# Binder Substitutions on the Helices of IraP

The target is the anti-adapter protein IraP from *Pluralibacter*; the sequence shown may be one domain of it. In enteric bacteria, IraP protects the stress sigma factor RpoS from degradation by blocking its adaptor, RssB.

Target sequence: MKNLIAQLLITLAEKEEESKKLTIRVEALEIVLTTLLRQMKQARRLTVTTEVESTLTDLMHGPLVNDGDRELLHWHIERILHSPYR

The site spans three helical stretches. The first, from about L4 to Q39, presents a stripe of leucines, isoleucines and valines edged with charges such as E16, E27, E30 and R25. The second, R44 to L59, offers V48, V52 and T55. The third, D69 to L81, adds L72, L73, H76, I77 and I80.

The binder is a 93-residue minibinder with two long helices joined by a loop.

Starting design: DDDDEDDAEVLRRLLRRLRRKFIEGFKFKILAFLIVLPAVFSAADDGDDDGEFLRDALEVLFDAFEEIIAEFQRQQETFDDLEEAIDEIDEDS

Modelled complex:
């Protein structure tokens, strides 16, 4: 029984590490996406921002109505759209 | 009774804490990409020279994002299997 518990603890630590690696991969894609946004001409970036804000408005009236969830989603989107100060 | 059941409860609590922390942070990163990426695709579709390079880069980015979603789903299945293994400690012991 103690050997089984020790093996499950090791497995849990391995899964935590896999989850961290996946988070790093998403963060790398965020950097690529923000880099591409910076290369866009201003008119195209404005179009993107307008479409994203419209989509956010629709989602805020939908099933994601928790105030904390809405604020977190908005924070992540603002990081992508306006990440020049990082 | 007590050592094994206490250990299983600790493992279950640790697994649920890890899942909650990971899912909550990762869920909103995924949602943000699902909102922003289609809008960027639409803006890149105007057909000038800059748009063609941008569209090719976005296709690679979209493919990489799809792989991340598949891996996330696989990790959730692995967490489910691990939770079942922990629950079997209570049933079989």

Structures and binding changes alike are a model's computed predictions; no experiment has observed them. Each design below modifies the working design, the best so far, and replaces it only if predicted to bind more strongly.

## L31E/L61F/F79K

What happens when binder helix 1 takes L31E while helix 2 takes L61F and F79K? Predicted affinity is essentially unchanged, so the working design stays. Binder L31 only grazes target L64 and L73, and E31 still grazes L73. F61 keeps L61's contacts with target L29, V32 and L33. K79 gains a hydrogen bond to target S19. Swapping one large hydrophobic residue for another at 61 probably preserves what matters there.

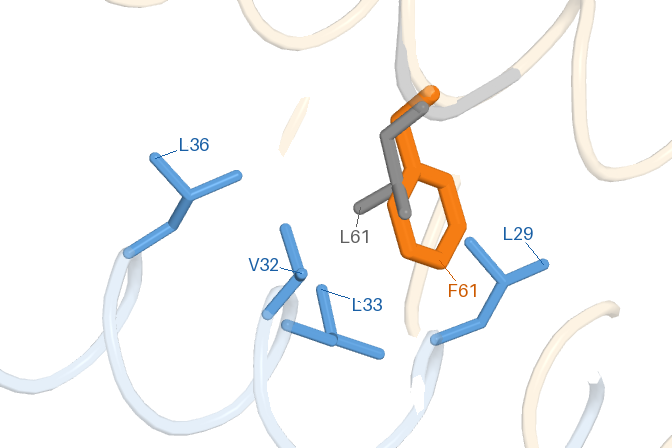
Close-up of L61F with target L29, V32, L33 and L36; the old side chain is gray, the new one orange and the target's residues blue. Dashes in these pictures mark polar contacts in a single prediction; the text follows the consensus of the predictions, so the two can differ.

## K29R/V36I

Both substitutions sit in helix 1 and keep the character of the residue they replace. Does either refinement matter? Together they are expected to enhance affinity, and both are carried forward. K29 has a salt bridge with target E30; R29 has one with E30 and another with E27, though it stays close to the like-charged R79. I36 keeps V36's contacts with target L33, V52, I77 and I80 and adds L81. Extra charge pairing and extra hydrophobic surface both plausibly help, but the pair cannot be separated.

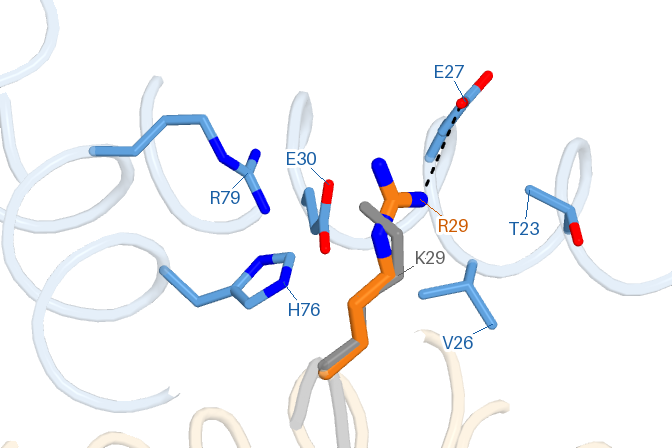
Close-up of K29R with target T23, V26, E27, E30, H76 and R79.

## F28H/R29N

How does the design fare if F28 becomes a polar histidine and its neighbour R29 gives up its charge? Predicted affinity is much lower, and neither substitution is kept. H28 still touches target D69, L72 and L73 and gains a hydrogen bond to D69. N29 hydrogen-bonds to target H76 but loses both salt bridges, to E27 and E30. Losing a positive charge beside two acids is a likely cause, though F28H may contribute.

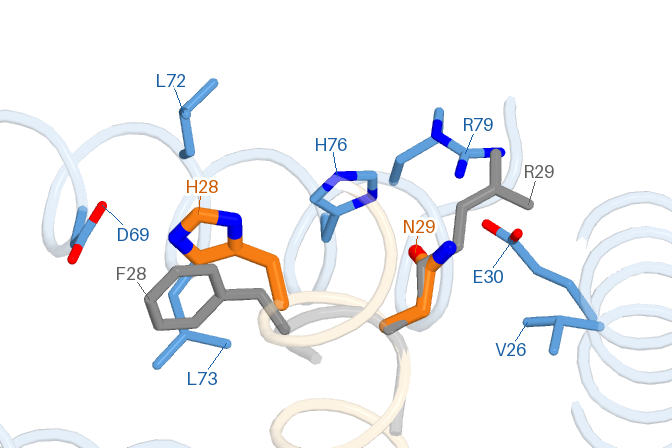
Close-up of R29N and F28H with target V26, E30, D69, L72, L73, H76 and R79.

## E71D/I89L

Here helix 2 changes conservatively: a shorter acid at 71 and a rearranged aliphatic at 89. Is that enough to register? The model sees no real change, and the working design stands. E71 lies against target L22, uncomfortably near the like-charged E18; D71 instead forms a salt bridge with R25. L89 keeps I89's contact with target L4 and adds M1. The new salt bridge may be offset by lost contacts nearby, including that of binder I68 with target L22.

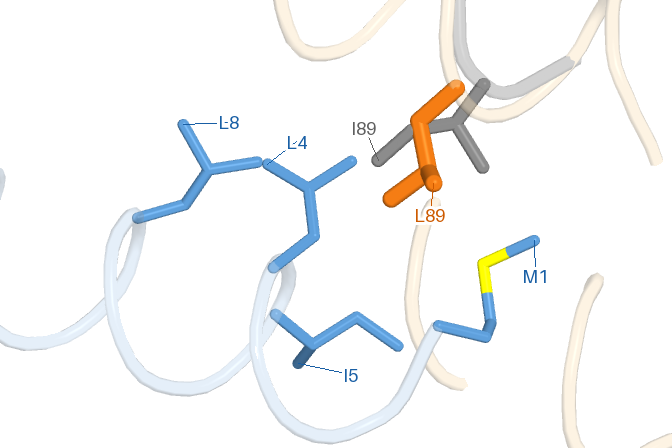
Close-up of I89L with target M1, L4, I5 and L8.

## G51V/I68V

Can helix 2 gain a side chain at 51 and lose a little bulk at 68? Predicted affinity stays about level, so neither substitution is adopted. V51 now rests against target R44, which G51 hardly reached. V68 keeps I68's contacts with target L22, R25 and V26 but gives up L29. Valine is still hydrophobic, which may be why the trim is tolerated.

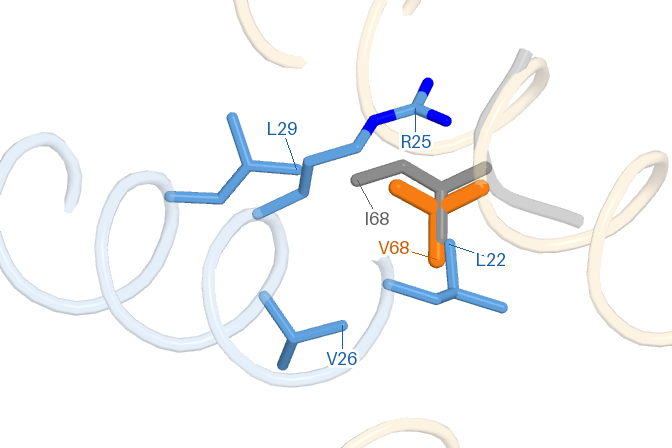
Close-up of I68V with target L22, R25, V26 and L29.

## G25S/I36M/A85Y

What if I36 becomes the more flexible methionine, alongside G25S in the same helix and A85Y in helix 2? This combination is predicted to weaken binding and is dropped. M36 holds target L33, V52 and L81 but loses I77 and I80. S25 makes only a marginal contact with target T23, while Y85 rests on L4 and L8, the second of which A85 only brushed. The poorer fit at 36 is a reasonable suspect, not a proven one.

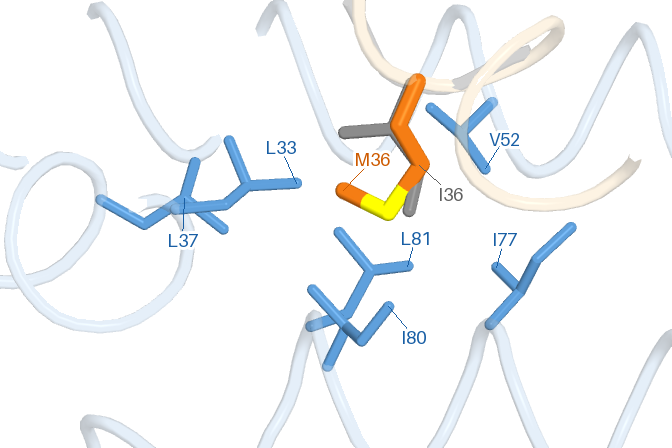
Close-up of I36M with target L33, L37, V52, I77, I80 and L81.

## F22Y/F28I/D46E

Do a hydroxyl at 22, an aliphatic at 28 and a longer acid at loop position 46 alter the balance? Predicted affinity barely moves, and the working design is retained. Y22 keeps F22's contact with target S19 and adds E16 and K20. I28 touches the same D69, L72 and L73 as F28. E46 loses D46's salt bridge with target R44. Position 28 apparently does not need an aromatic ring, since a hydrophobic side chain still covers the same residues.

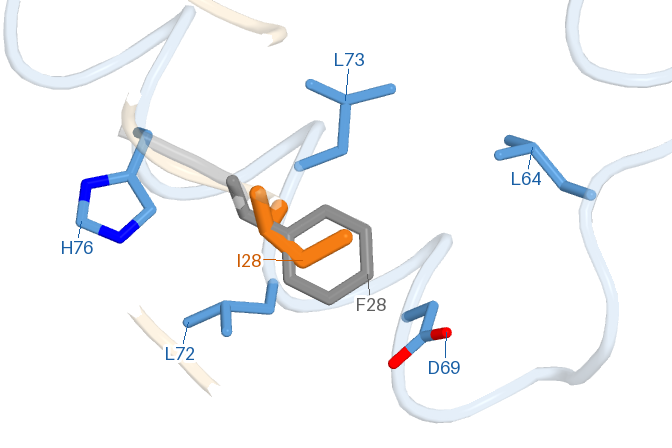
Close-up of F28I with target L64, D69, L72, L73 and H76.

## F26Y/A39P/D48Y

Helix 1 now takes F26Y and A39P, and the loop takes D48Y. Will the interface absorb all three? It is expected to lose affinity, so none is kept. Y26 stays on target L22 but exchanges V26 for T23. P39 still meets V48 and E51. Y48 gives up D48's salt bridges with target K41 and R44, a loss of charge pairing that may account for part of the drop.

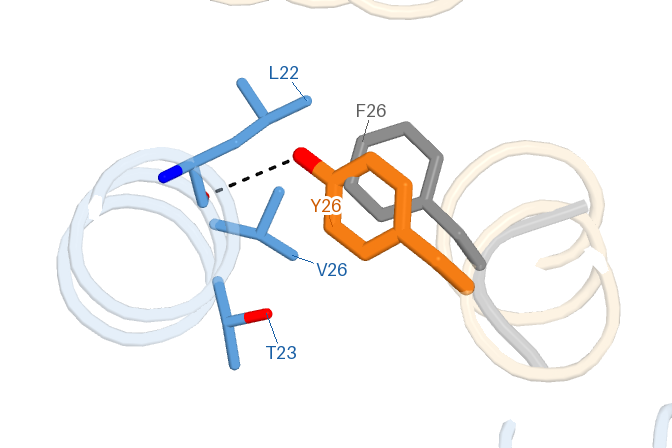
Close-up of F26Y with target L22, T23 and V26.

## I35Y/E71S

I35 is surrounded by largely hydrophobic target residues. Can tyrosine replace it while E71 becomes serine? Predicted affinity is lower, and the working design remains. Y35 retains target T55, L59, L73 and I77 but loses V52. S71 keeps L22 and gains a hydrogen bond to R25. Tyrosine's polar hydroxyl may sit poorly among these greasy neighbours, though E71S shares the result.

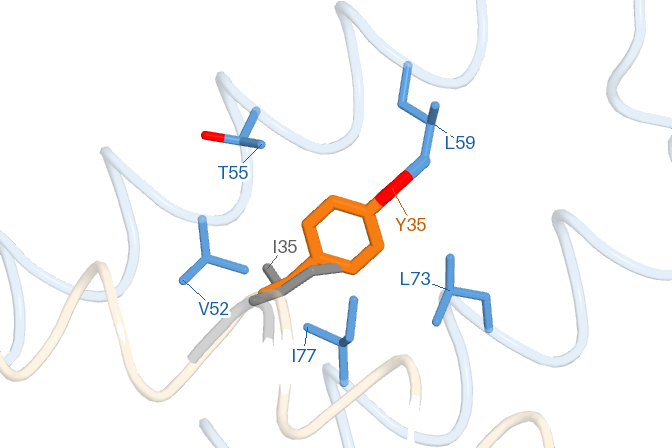
Close-up of I35Y with target V52, T55, L59, L73 and I77.

## A32H/I36V

Suppose the small A32 becomes histidine while I36 returns to valine. Is the exchange worthwhile? No: the design is predicted to bind much more weakly and is rejected. H32 gains a hydrogen bond to target E30 and touches I77 and I80, yet loses A32's contact with H76, which R29 also loses. V36 keeps only L33 and V52. A bulkier residue at 32 may crowd its neighbours, while the smaller one at 36 covers less surface.

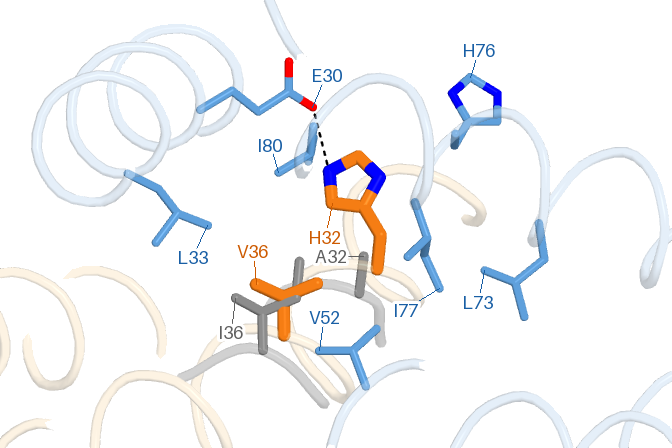
Close-up of I36V and A32H with target E30, L33, V52, L73, H76, I77 and I80.

## D7E/I89V

Near the binder's two ends, D7E lengthens an acid and I89V shortens an aliphatic. Does the periphery notice? Hardly, by the model's estimate, and the working design is unchanged. E7 still touches target I5, as D7 did. V89 keeps L4 and adds M1. Both substitutions preserve chemical character, which probably explains the tolerance.

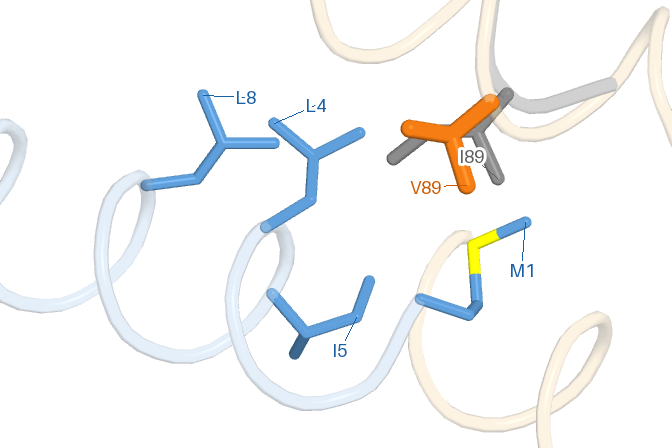
Close-up of I89V with target M1, L4, I5 and L8.

## F28V/I36W

What does much more bulk at 36 bring, paired with less at 28? The result is expected to reduce affinity, so both substitutions are left out. V28 keeps F28's contacts with target D69, L72 and L73 and adds H76. W36 keeps all of I36's contacts, adds L37 and V48, and hydrogen-bonds to the backbone of I77. The contacts therefore do not explain the loss; tryptophan's size may impose a strain they do not show.

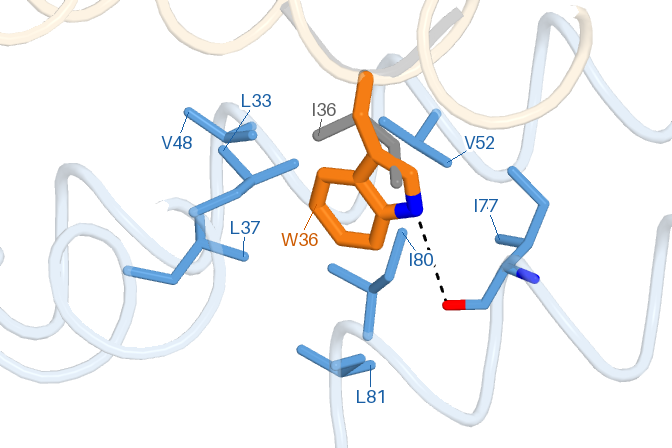
Close-up of I36W with target L33, L37, V48, V52, I77, I80 and L81.

## L15I/A32F

Position 32 now receives a purely hydrophobic ring, with L15I further up the same helix. Does that suit the site? Predicted affinity falls sharply, and neither is carried forward. I15 keeps L15's contact with target L12. F32 keeps H76 and adds L33, I77 and I80, but I36 loses its own contact with I80. More contact is not a better fit here, and phenylalanine may simply be too large.

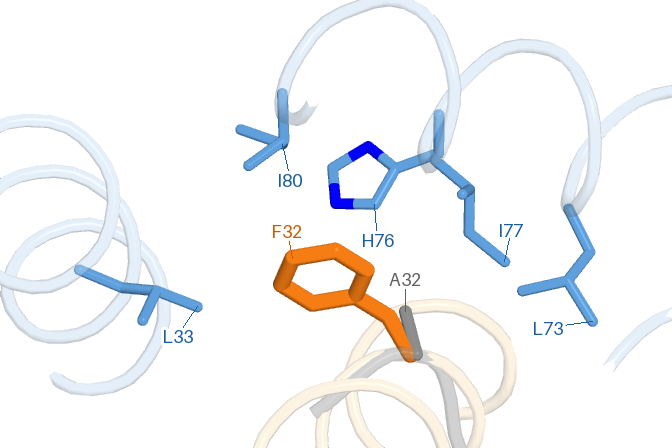
Close-up of A32F with target L33, L73, H76, I77 and I80.

## F26L/S42N

How does leucine at 26 compare with phenylalanine, when S42 also becomes asparagine? This pair is predicted to strengthen binding, and both join the working design. L26 keeps F26's contacts with target L22 and V26 and adds T23. N42 forms a hydrogen bond to target E51, which S42 barely met. A polar side chain facing an acid is a plausible gain, but the two substitutions share the credit.

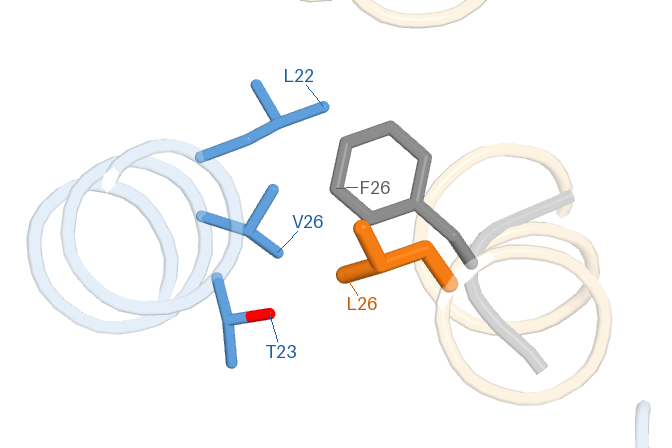
Close-up of F26L with target L22, T23 and V26.

## F28I/P38R/L61I

F28I returns, now with P38R in helix 1 and L61I in helix 2. Does the new company matter? Predicted affinity is higher, and all three are carried forward. I28 again matches F28's contacts with target D69, L72 and L73. Neither P38 nor R38 holds a steady target contact. I61 keeps V32, gives up L29 and L33, and gains L36. The contacts do not show which substitution is responsible.

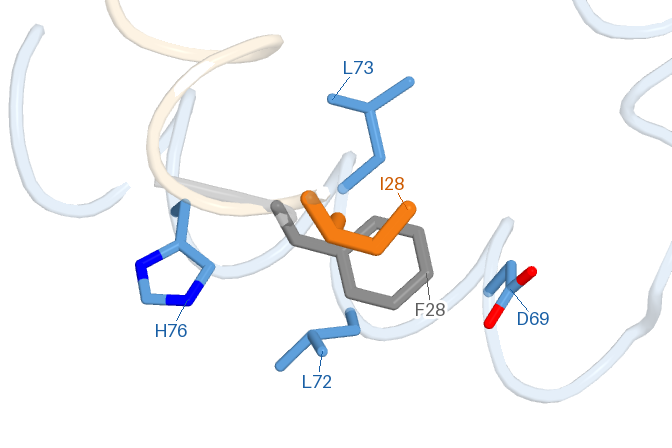
Close-up of F28I with target D69, L72, L73 and H76.

## R29K/I30V/D48W

What follows if R29 reverts to lysine, with I30V beside it and D48W in the loop? The design is predicted to bind less strongly, so the working design stays. K29 keeps its salt bridge with target E30 but loses the one with E27. V30 gives up a marginal contact with V26. W48 loses D48's salt bridges with K41 and R44. Fewer charge pairs at both 29 and 48 fit the decline.

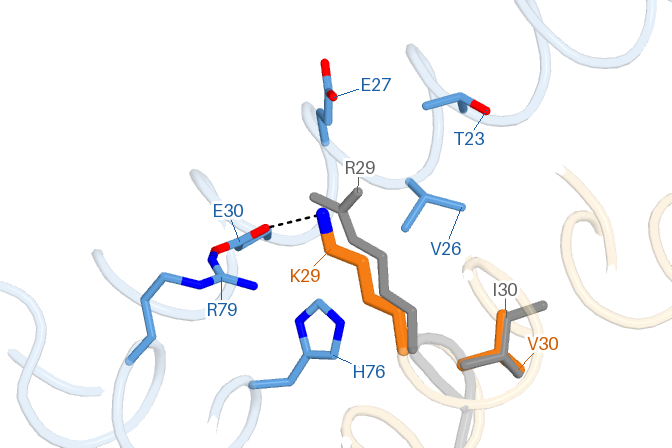
Close-up of R29K and I30V with target T23, V26, E27, E30, H76 and R79.

## I68V/L82I

Helix 2 takes I68V once more, this time with L82I. Is the trim still harmless? Predicted affinity is again about the same, and neither substitution is adopted. V68 keeps I68's contacts with target L22 and R25 but loses V26 and L29. I82 keeps L82's contact with T11 and adds L12. Retained hydrophobic character probably cushions the change.

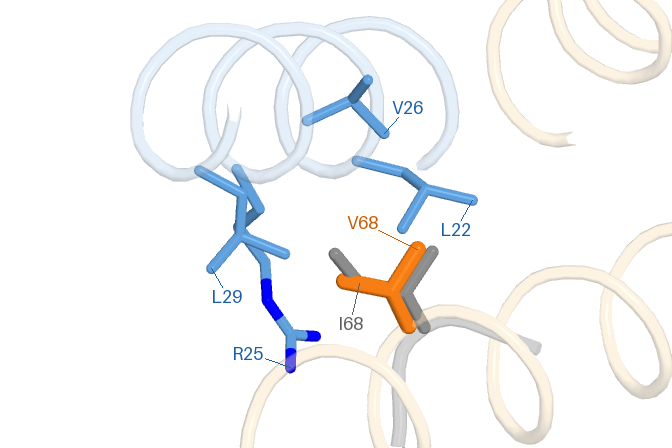
Close-up of I68V with target L22, R25, V26 and L29.

## D3E/D7G/L14K

Near the start of helix 1, can an acid lengthen, another vanish and a leucine become charged? The model predicts no meaningful difference, so nothing is carried forward. E3 gains a salt bridge with target K2, whereas G7 barely reaches I5. K14 rests on L9, which L14 only grazed along with L12. The new charge pair may balance the weakened contact at 7.

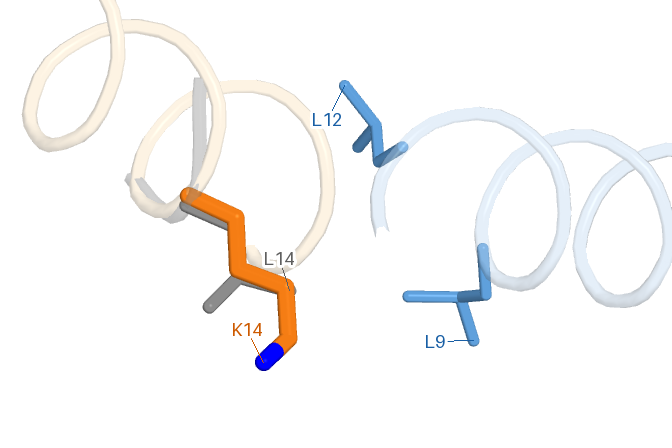
Close-up of L14K with target L9 and L12.

## A32W/F53M/I68Q

Now A32 becomes tryptophan, F53 methionine and I68 glutamine. Can added bulk and polarity pay their way? Binding is predicted to weaken greatly, and the working design stands. W32 keeps H76 and adds E30, I77 and I80, while R29 loses contact with V26, E30 and H76. M53 loses F53's faint touch on L36 and Q39. Q68 hydrogen-bonds to R25 but gives up V26 and L29. Crowding from tryptophan is a likely factor, though not an isolated one.

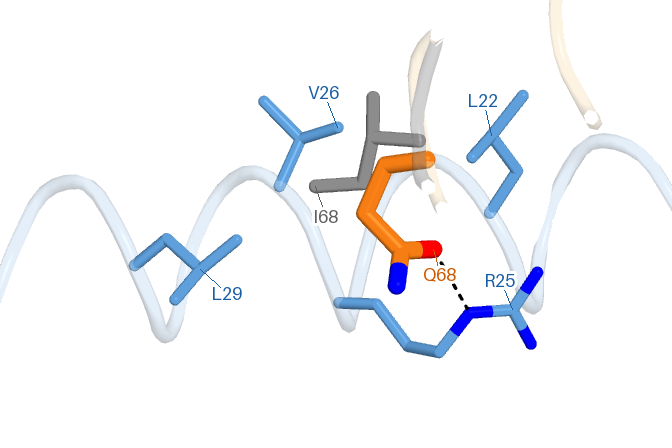
Close-up of I68Q with target L22, R25, V26 and L29.

## The overall best

The best design is the one reached with F28I/P38R/L61I. Relative to the start it carries F26L, F28I, K29R, V36I, P38R, S42N and L61I, and its predicted affinity is far higher.

Final design: DDDDEDDAEVLRRLLRRLRRKFIEGLKIRILAFLIILRAVFNAADDGDDDGEFLRDALEVIFDAFEEIIAEFQRQQETFDDLEEAIDEIDEDS

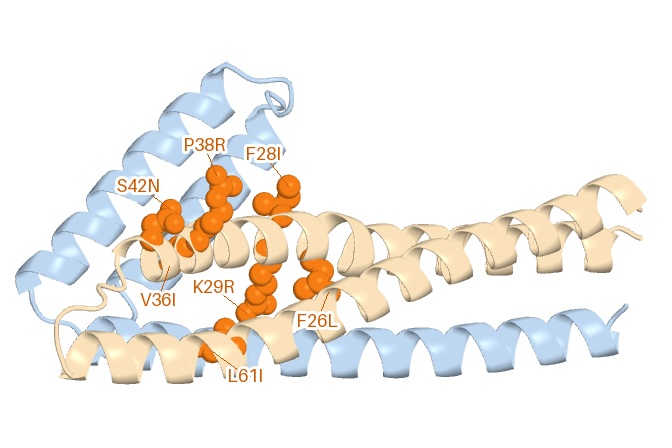
The whole final complex, with the target pale blue, the binder pale orange and the side chains that differ from the start shown as orange spheres.

## What this target wants from a binder

The predictions favor a hydrophobic core along binder helix 1, with charge at its edge. Position 36 meets target L33, V52, I77, I80 and L81, and isoleucine is favored: valine, methionine and tryptophan all appear in designs predicted to be weaker, each with other substitutions. Position 35 faces similar neighbours, and its one polar aromatic replacement, tyrosine, also came in a pair with lower predicted affinity.

Position 32 is best kept small. Histidine, phenylalanine and tryptophan each accompany a large predicted loss, even while gaining contacts. That pattern is consistent, though never isolated.

Position 29 calls for a positive charge near target E27 and E30. Arginine is favored over lysine, and asparagine appears in a design predicted to be much weaker. At loop position 48, aspartate pairs with K41 and R44; the aromatic replacements both occur in combinations with lower predicted affinity.

Elsewhere there is more latitude. Position 28 accepts phenylalanine or isoleucine, while histidine and valine appear only in combinations predicted to be weaker. Leucine at 26 and asparagine at 42 arrive together in a design with higher predicted affinity. Position 61 takes various large hydrophobic residues, and 68 tolerates valine. Conservative changes at 7 and 89 matter little to the model.

What to avoid, then, is bulk at 32, lost charge at 29, and the assumption that more contacts bring higher predicted affinity. Most substitutions were tested in company, so these are leanings to test singly, not rules.